Interviewer: Which surface of the target does the binder cover?

Designer: A mostly helical patch, with adjoining loops, on a hemerythrin-like metal-binding protein from Sediminispirochaeta. It mixes charged and hydrophobic side chains. Nothing here is measured: structures and outcomes alike are computer predictions.

Interviewer: The target sequence is: MSLITWNSDYELGIPGIDAQHKKFVEILNTFYDQLAASDIESKTKTLLDEVLDYTLYHFIEEERFMTKMGYEKLEEHKRLHEEIRGKIQAFRTSMDEGKLVMSMKITSELKDWIKNHILIEDKKYAEKYLQTQQ

The starting nanobody is: QVQLQESGGGLVQPGGSLRLSCSASGSTSGIDDMGWYRQALGKQRELVANIFSNGLIKYIDSVKGRFTISRDNAKNMVYLQMNSLKPEDTAVYFCNAGTFPSPPEGRYEEYWGQGTQVTVSS

The two are predicted to dock like this:
Amino acid sequence: MSLITWNSDYELGIPGIDAQHKKFVEILNTFYDQLAASDIESKTKTLLDEVLDYTLYHFIEEERFMTKMGYEKLEEHKRLHEEIRGKIQAFRTSMDEGKLVMSMKITSELKDWIKNHILIEDKKYAEKYLQTQQ
Amino acid sequence: QVQLQESGGGLVQPGGSLRLSCSASGSTSGIDDMGWYRQALGKQRELVANIFSNGLIKYIDSVKGRFTISRDNAKNMVYLQMNSLKPEDTAVYFCNAGTFPSPPEGRYEEYWGQGTQVTVSS
Repeated sequence: MSLITWNSDYELGIPGIDAQHKKFVEILNTFYDQLAASDIESKTKTLLDEVLDYTLYHFIEEERFMTKMGYEKLEEHKRLHEEIRGKIQAFRTSMDEGKLVMSMKITSELKDWIKNHILIEDKKYAEKYLQTQQ
Repeated sequence: QVQLQESGGGLVQPGGSLRLSCSASGSTSGIDDMGWYRQALGKQRELVANIFSNGLIKYIDSVKGRFTISRDNAKNMVYLQMNSLKPEDTAVYFCNAGTFPSPPEGRYEEYWGQGTQVTVSS
């Protein structure tokens, strides 16, 4: 069962960014499936590291894109990126310390944040980019 | 990868004009944006103008109305027409190109030219 079911609503219309979003969702779903299975701790840590690495990569690339297009709410958008990265890092730290408790609430909050970010927040800069009148 | 070659820099008097050109060669199929940055002595490199393949253009405020960026996507060329030049426009101007990665392995890549000196002396 996927944490986030990918569909065309997630597509911003910027092919490179859409590909990164799709890959990010795939990595996140793989991590979630492994965590939910409670199967192999070392594999779960490896998958979480992939989530963290891809998140950093994707946010840096997206922020560079927004800079080059002159997106006026760039700093607000960067703060949203730091917020979710902090939450994911906290999960990773708890796992390394043996204190992680996965709960429906925490999982639901992460899912909802990521969906809202792509479906609403990222569409704001995408709409500016796609207007072509600029 | 991608190689950028600038031309058109030089020395001009205040109020003068220059036209910068930049060609991109190599693995250019993924280039989405091209533009110009400048770096004055002792300062950080700053965006001057950027143009995307879809025609979206960004200028910094200090050059709006004086500089015009244009692009030939088929030739992977970008141009900067610089009019009404001021001493504060003196800098090394760098061509820049951004490639958006092909899924799933690519990274966003940024490429830089060697720079061309623009000097506006009064």

How do we compare designs?

Designer: Each round mutates the parent, the best design so far, and is judged against it. Mutations are always in the binder, and numbering is sequential along each chain, with no antibody scheme.

Interviewer: What happens with G106K?

Designer: Gly106, in CDR3, only grazes the target's Tyr57. The variant ranks worse. The model cannot place it confidently, though a long, positive side chain may be unwelcome near the target's Lys23.

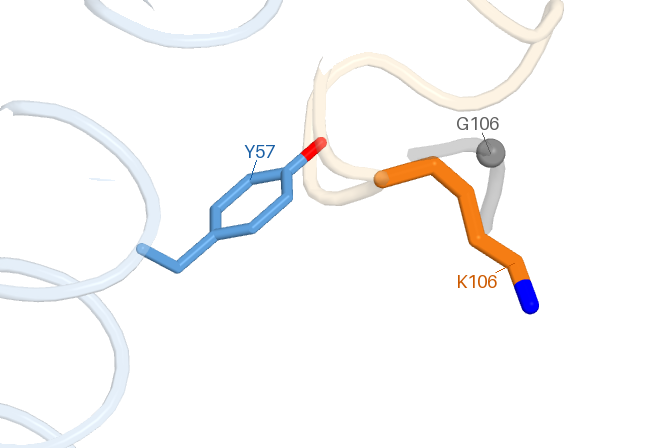
G106K overlaid on the parent's pose near Tyr57, with the old residue in gray, the new in orange and target residues in blue. Only one of the repeated predictions is pictured each time, with dashes for its possible hydrogen bonds; the discussion ignores those that don't recur across predictions.

Interviewer: And D33A?

Designer: Asp33, in CDR1, forms a salt bridge with the target's Lys68. With alanine, the modelled interaction gets weaker. The pose is uncertain, but a methyl group offers the lysine no polar partner, which probably matters.

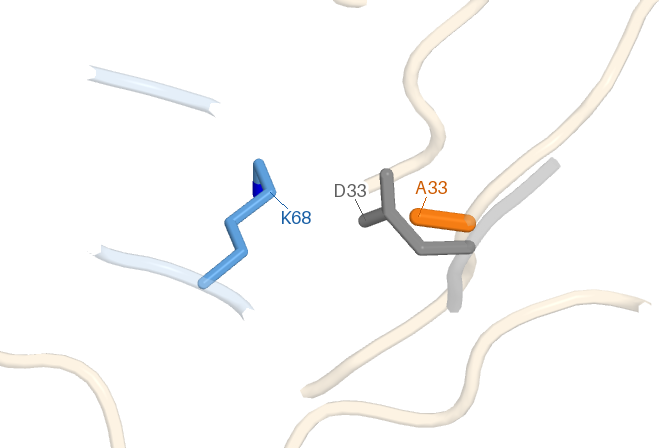
D33A beside the target's Lys68.

Interviewer: What about D33N?

Designer: This takes the charge out of the same salt bridge, and the ranking is about level, so the parent stays. Asn33 hydrogen-bonds to the target's Lys68, suggesting that a neutral acceptor is enough here.

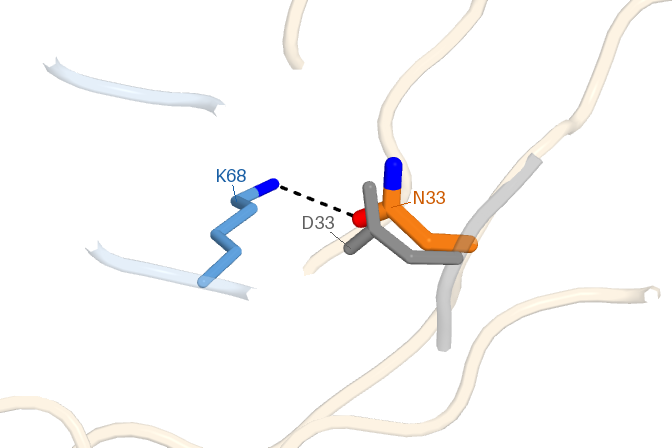
D33N with the target's Lys68.

Interviewer: What does R107G do?

Designer: Arg107, in CDR3, brushes the target's Tyr57 and Glu61. The mutant is predicted to bind worse, and has no reliable pose. Such light contacts explain little; a second consecutive glycine may loosen the loop.

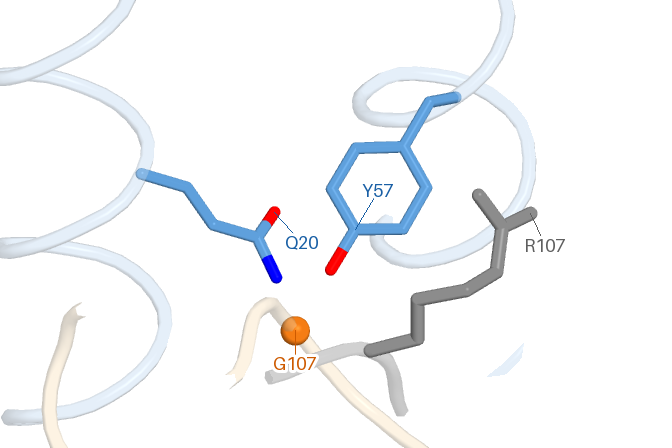
R107G near the target's Gln20 and Tyr57.

Interviewer: And L56G, in CDR2?

Designer: Leu56 rests against the target's Tyr129. Glycine ranks worse. The binder's placement becomes doubtful, plausibly because the tyrosine ring loses a hydrophobic partner.

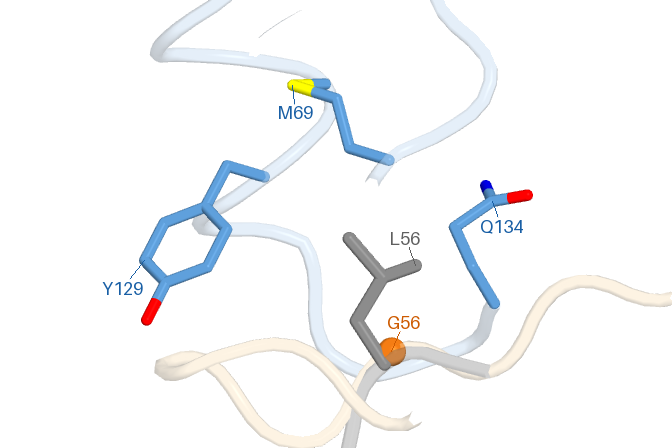
L56G overlaid on the parent's pose, with the target's Met69, Tyr129 and Gln134.

Interviewer: How does F52W fare?

Designer: Phe52, in CDR2, nestles among the target's Phe65, Lys68, Met69 and Tyr129. Predicted binding is far worse. No dependable pose emerges, and I suspect the larger ring doesn't fit that space.

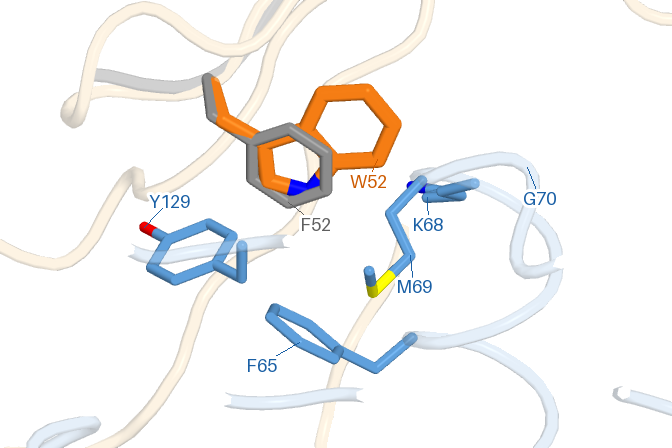
F52W overlaid on the parent's pose, amid the target's Phe65, Lys68, Met69 and Tyr129.

Interviewer: What about N50D?

Designer: Asn50, also in CDR2, lies against the target's Lys68. Aspartate ranks far worse. The model settles on no arrangement, so the cause is unclear. The binder's Asp33 and Glu110 already pair with that lysine, and another acid may crowd negative charge together.

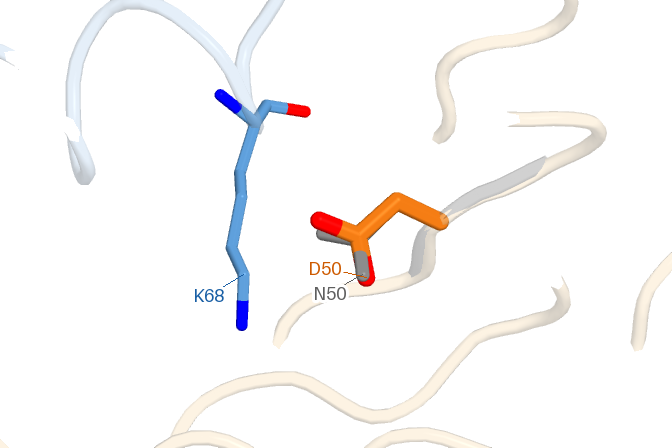
N50D overlaid on the parent's pose, beside the target's Lys68.

Interviewer: And D32Y+I57Y?

Designer: Asp32, in CDR1, hydrogen-bonds to the target's Tyr129, while the binder's Ile57, in CDR2, makes no consistent contact. The modelled interaction weakens, and the pose is unresolved. The lost hydrogen bond or the added bulk could be responsible, but neither mutation is tested alone.

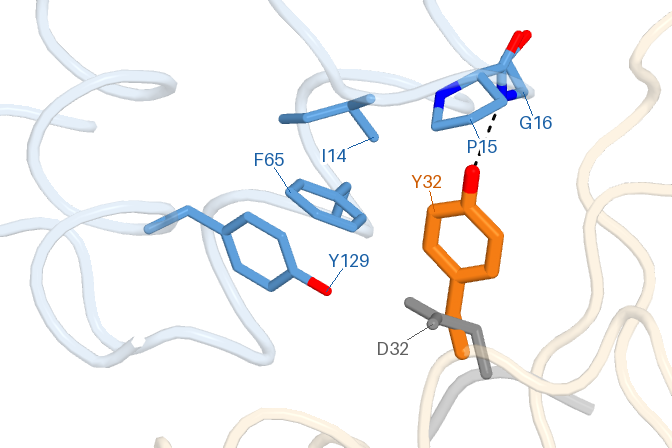
D32Y near the target's Ile14, Phe65 and Tyr129.

Interviewer: What comes of S53R+K58T?

Designer: Both are in CDR2, where Ser53 skims the target's Tyr129 and Lys58 leans on its Gly70. The pair ranks better and becomes the parent. Arg53 finds no lasting contact, whereas Thr58 hydrogen-bonds to the target's backbone at Lys68, Met69 and Gly70. A short hydroxyl side chain seems suited to this helix end, though the pairing prevents crediting it alone. The binder's Phe100 also slips off the target's Gly16 and Ile17.

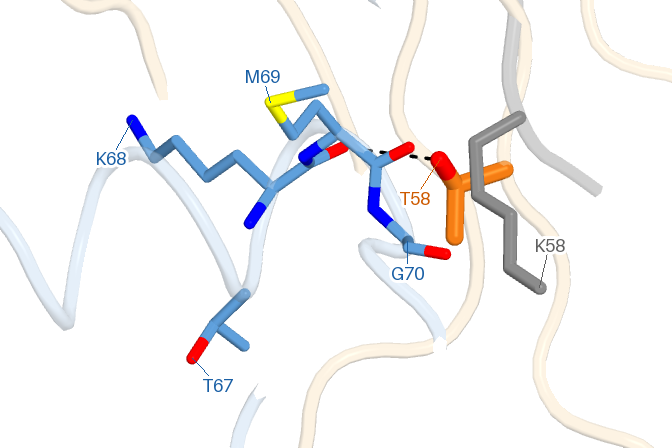
K58T beside the target's Thr67, Lys68, Met69 and Gly70.

Interviewer: What about G106T on that parent?

Designer: Gly106 still hardly touches the target's Tyr57. Predicted binding is essentially unchanged, and glycine stays. Thr106 meets the target's Ala19, and its backbone hydrogen-bonds to Gln20 and Tyr57. There appears to be room here, but extra contacts need not improve a design.

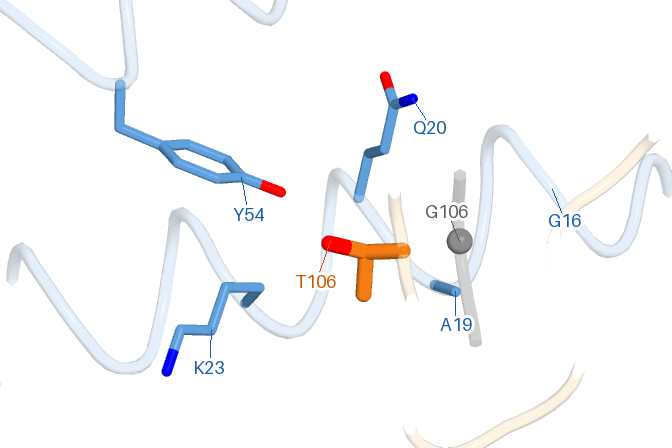
G106T near the target's Ala19, Gln20 and Lys23.

Interviewer: And Y108F?

Designer: Tyr108, in CDR3, lies along the target's Glu61 and Arg64 and hydrogen-bonds to its Lys68. The modelled interaction gets stronger, and the mutation is carried forward. Phe108 gives up that bond, but reaches the target's Ile17 and makes a backbone hydrogen bond to Glu61. The binder's framework Leu47 also meets the target's Thr67. Without its hydroxyl, the ring probably settles more easily against hydrophobic surface.

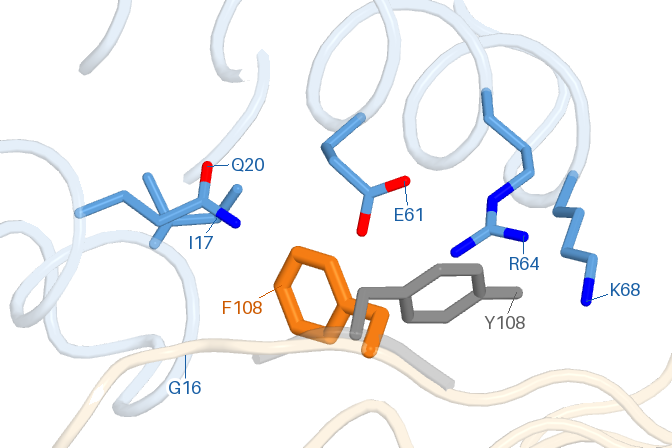
Y108F among the target's Ile17, Glu61, Arg64 and Lys68.

Interviewer: What does G98S do?

Designer: Gly98, in CDR3, just brushes the target's Lys68. The variant ranks about the same and isn't kept. Ser98 hydrogen-bonds to that lysine and the binder's Pro101 gains contacts, but its Asp32 and Phe108 lose hydrogen bonds. The changes may cancel.

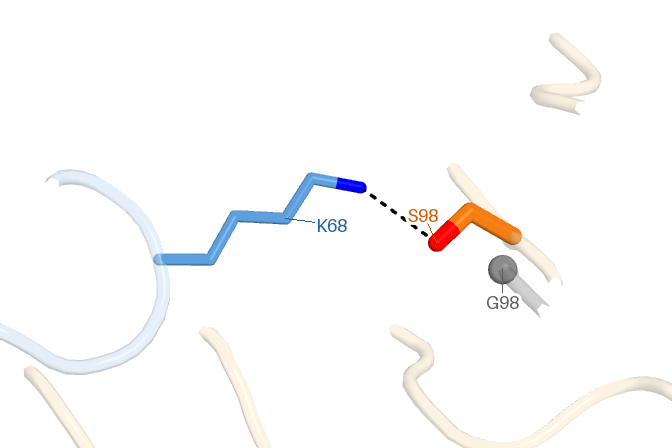
G98S next to the target's Lys68.

Interviewer: And G106S+E110Y?

Designer: In this parent, Gly106's backbone hydrogen-bonds to the target's Gln20, and Glu110, also in CDR3, forms salt bridges with the target's Arg64 and Lys68. The ranking hardly moves, so the parent stands. Ser106 keeps its backbone bond and adds a hydrogen bond to the target's Tyr54. Tyr110 trades the salt bridges for a hydrogen bond to the target's Glu61. Those bridges look replaceable, at least in this combination.

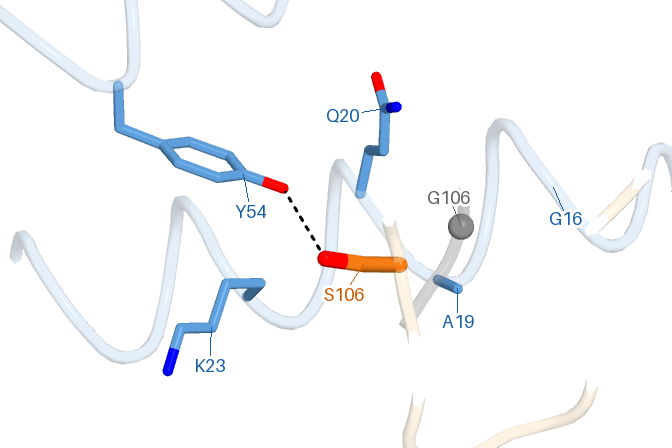
G106S near the target's Ala19, Gln20 and Tyr54.

Interviewer: How about F52L?

Designer: Phe52 still touches the target's Phe65, Lys68, Met69 and Tyr129. Leucine is predicted to bind worse. It holds Met69 and Tyr129 but loses the others. Taken with tryptophan, this suggests a space sized for phenylalanine.

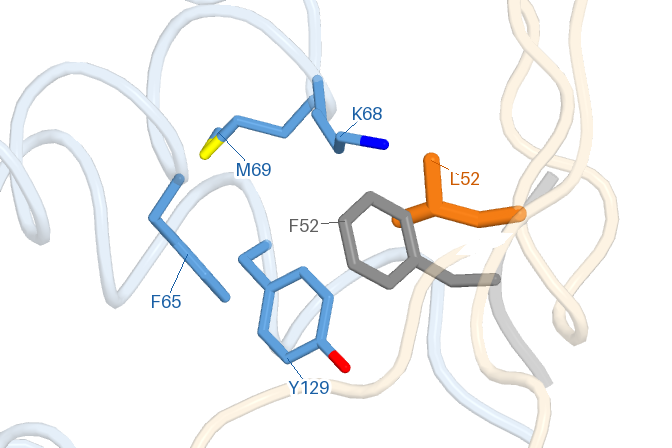
F52L with the target's Phe65, Lys68, Met69 and Tyr129.

Interviewer: And L56A?

Designer: Leu56 now contacts the target's Met69, Tyr129 and Thr132. Shortening it weakens the modelled interaction. Ala56 only grazes Thr132, and the binder's Asp32 and Asn54 lose their hydrogen bonds to Tyr129. As with glycine, the likely problem is too little bulk to steady this edge.

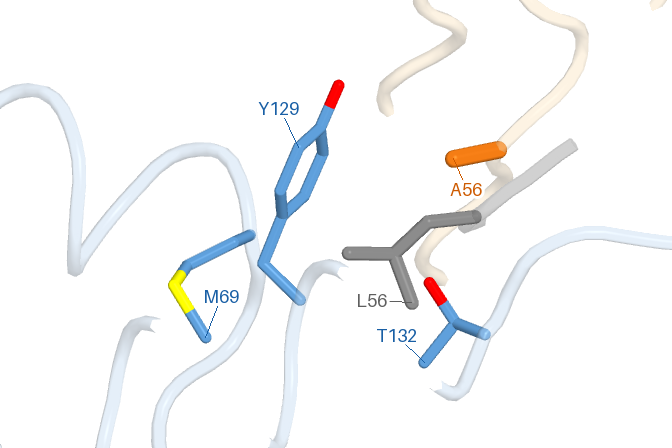
L56A near the target's Met69, Tyr129 and Thr132.

Interviewer: What happens with T58V+F108W?

Designer: Thr58 hydrogen-bonds to the target's backbone from Lys68 to Gly70, and Phe108 touches its Ile17, Glu61 and Arg64. This variant ranks far worse. Val58, lacking a hydroxyl, stays close but loses those bonds. Trp108 leaves the target's Ile17 for Phe65 and Lys68, while the binder's Phe52 loses its contact with Phe65. Lost bonding, crowding or both could explain the drop.

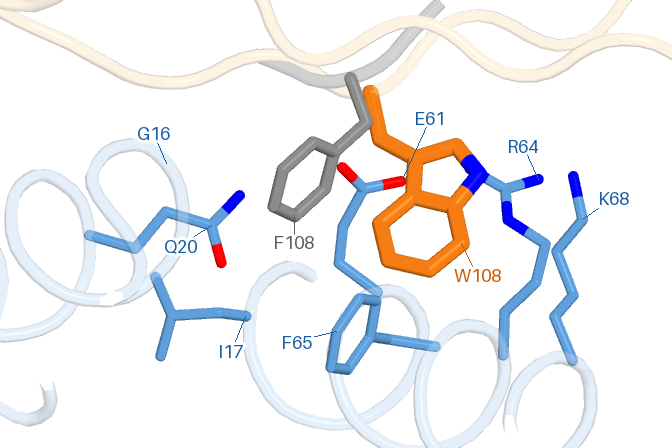
F108W among the target's Ile17, Glu61, Arg64, Phe65 and Lys68.

Interviewer: And F100M?

Designer: Phe100, in CDR3, sits against the target's Phe65. The mutant is predicted to bind far better and becomes the parent. Met100 keeps Phe65 and also reaches the target's Ile14 and Pro15. The binder's Pro101 gains contact with the target's Gly16, and Phe108 with Phe65. A flexible hydrophobic chain probably follows this surface better than a rigid ring.

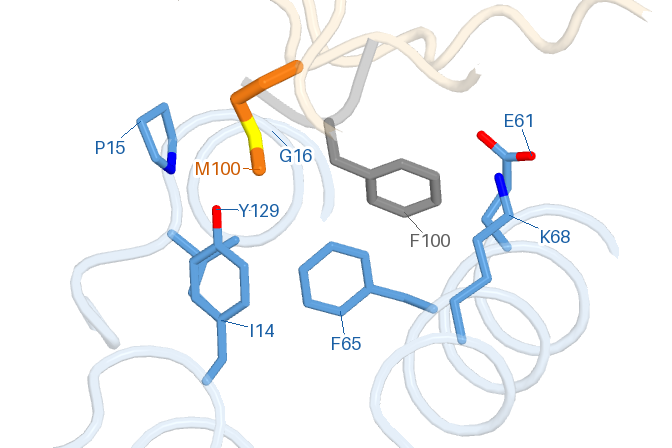
F100M near the target's Ile14, Pro15, Gly16 and Phe65.

Interviewer: What about G106D?

Designer: Gly106 has its backbone hydrogen bond to the target's Gln20. Aspartate ranks about level and isn't adopted. It adds a salt bridge to the target's Lys23 and a hydrogen bond to Tyr54, but the binder's Phe108 loses its hydrogen bond to Glu61 and its contact with Phe65, perhaps offsetting the gain.

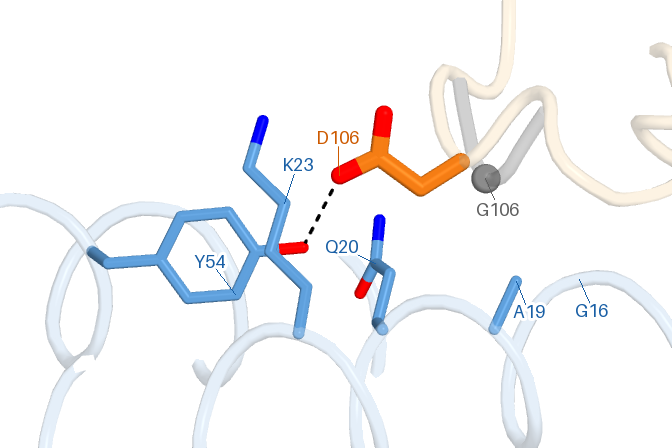
G106D with the target's Gln20, Lys23 and Tyr54.

Interviewer: Which design is best overall?

Designer: The one carrying S53R+K58T+F100M+Y108F. It ranks far better than the start, with a confidently predicted interface.

Its sequence is: QVQLQESGGGLVQPGGSLRLSCSASGSTSGIDDMGWYRQALGKQRELVANIFRNGLITYIDSVKGRFTISRDNAKNMVYLQMNSLKPEDTAVYFCNAGTMPSPPEGRFEEYWGQGTQVTVSS

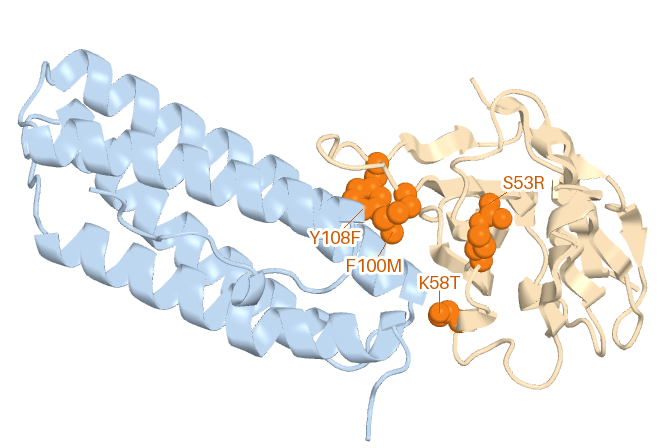
The final complex, with the target in pale blue, the binder in pale orange and the side chains that differ from the start as orange spheres.

Interviewer: So what does this target want from a binder?

Designer: The predictions favor well-fitted hydrophobic side chains around the target's Phe65, Met69 and Tyr129. On the binder, that means phenylalanine at 52, leucine at 56, methionine at 100, reaching toward the target's Ile14 and Pro15, and phenylalanine at 108, beside its Ile17.

They also favor a hydrogen-bond acceptor at binder position 33, aspartate or asparagine, for the target's Lys68, with neutral asparagine at 50. Threonine at 58 appears to suit the target's backbone near Gly70, though it is never changed alone. Binder position 106 tolerates small polar or acidic residues without benefit.

What they disfavor in the binder is tryptophan or leucine at 52, trimming 33 to alanine or 56 to alanine or glycine, aspartate at 50, lysine at 106 and glycine at 107. The combinations D32Y+I57Y and T58V+F108W are also best avoided.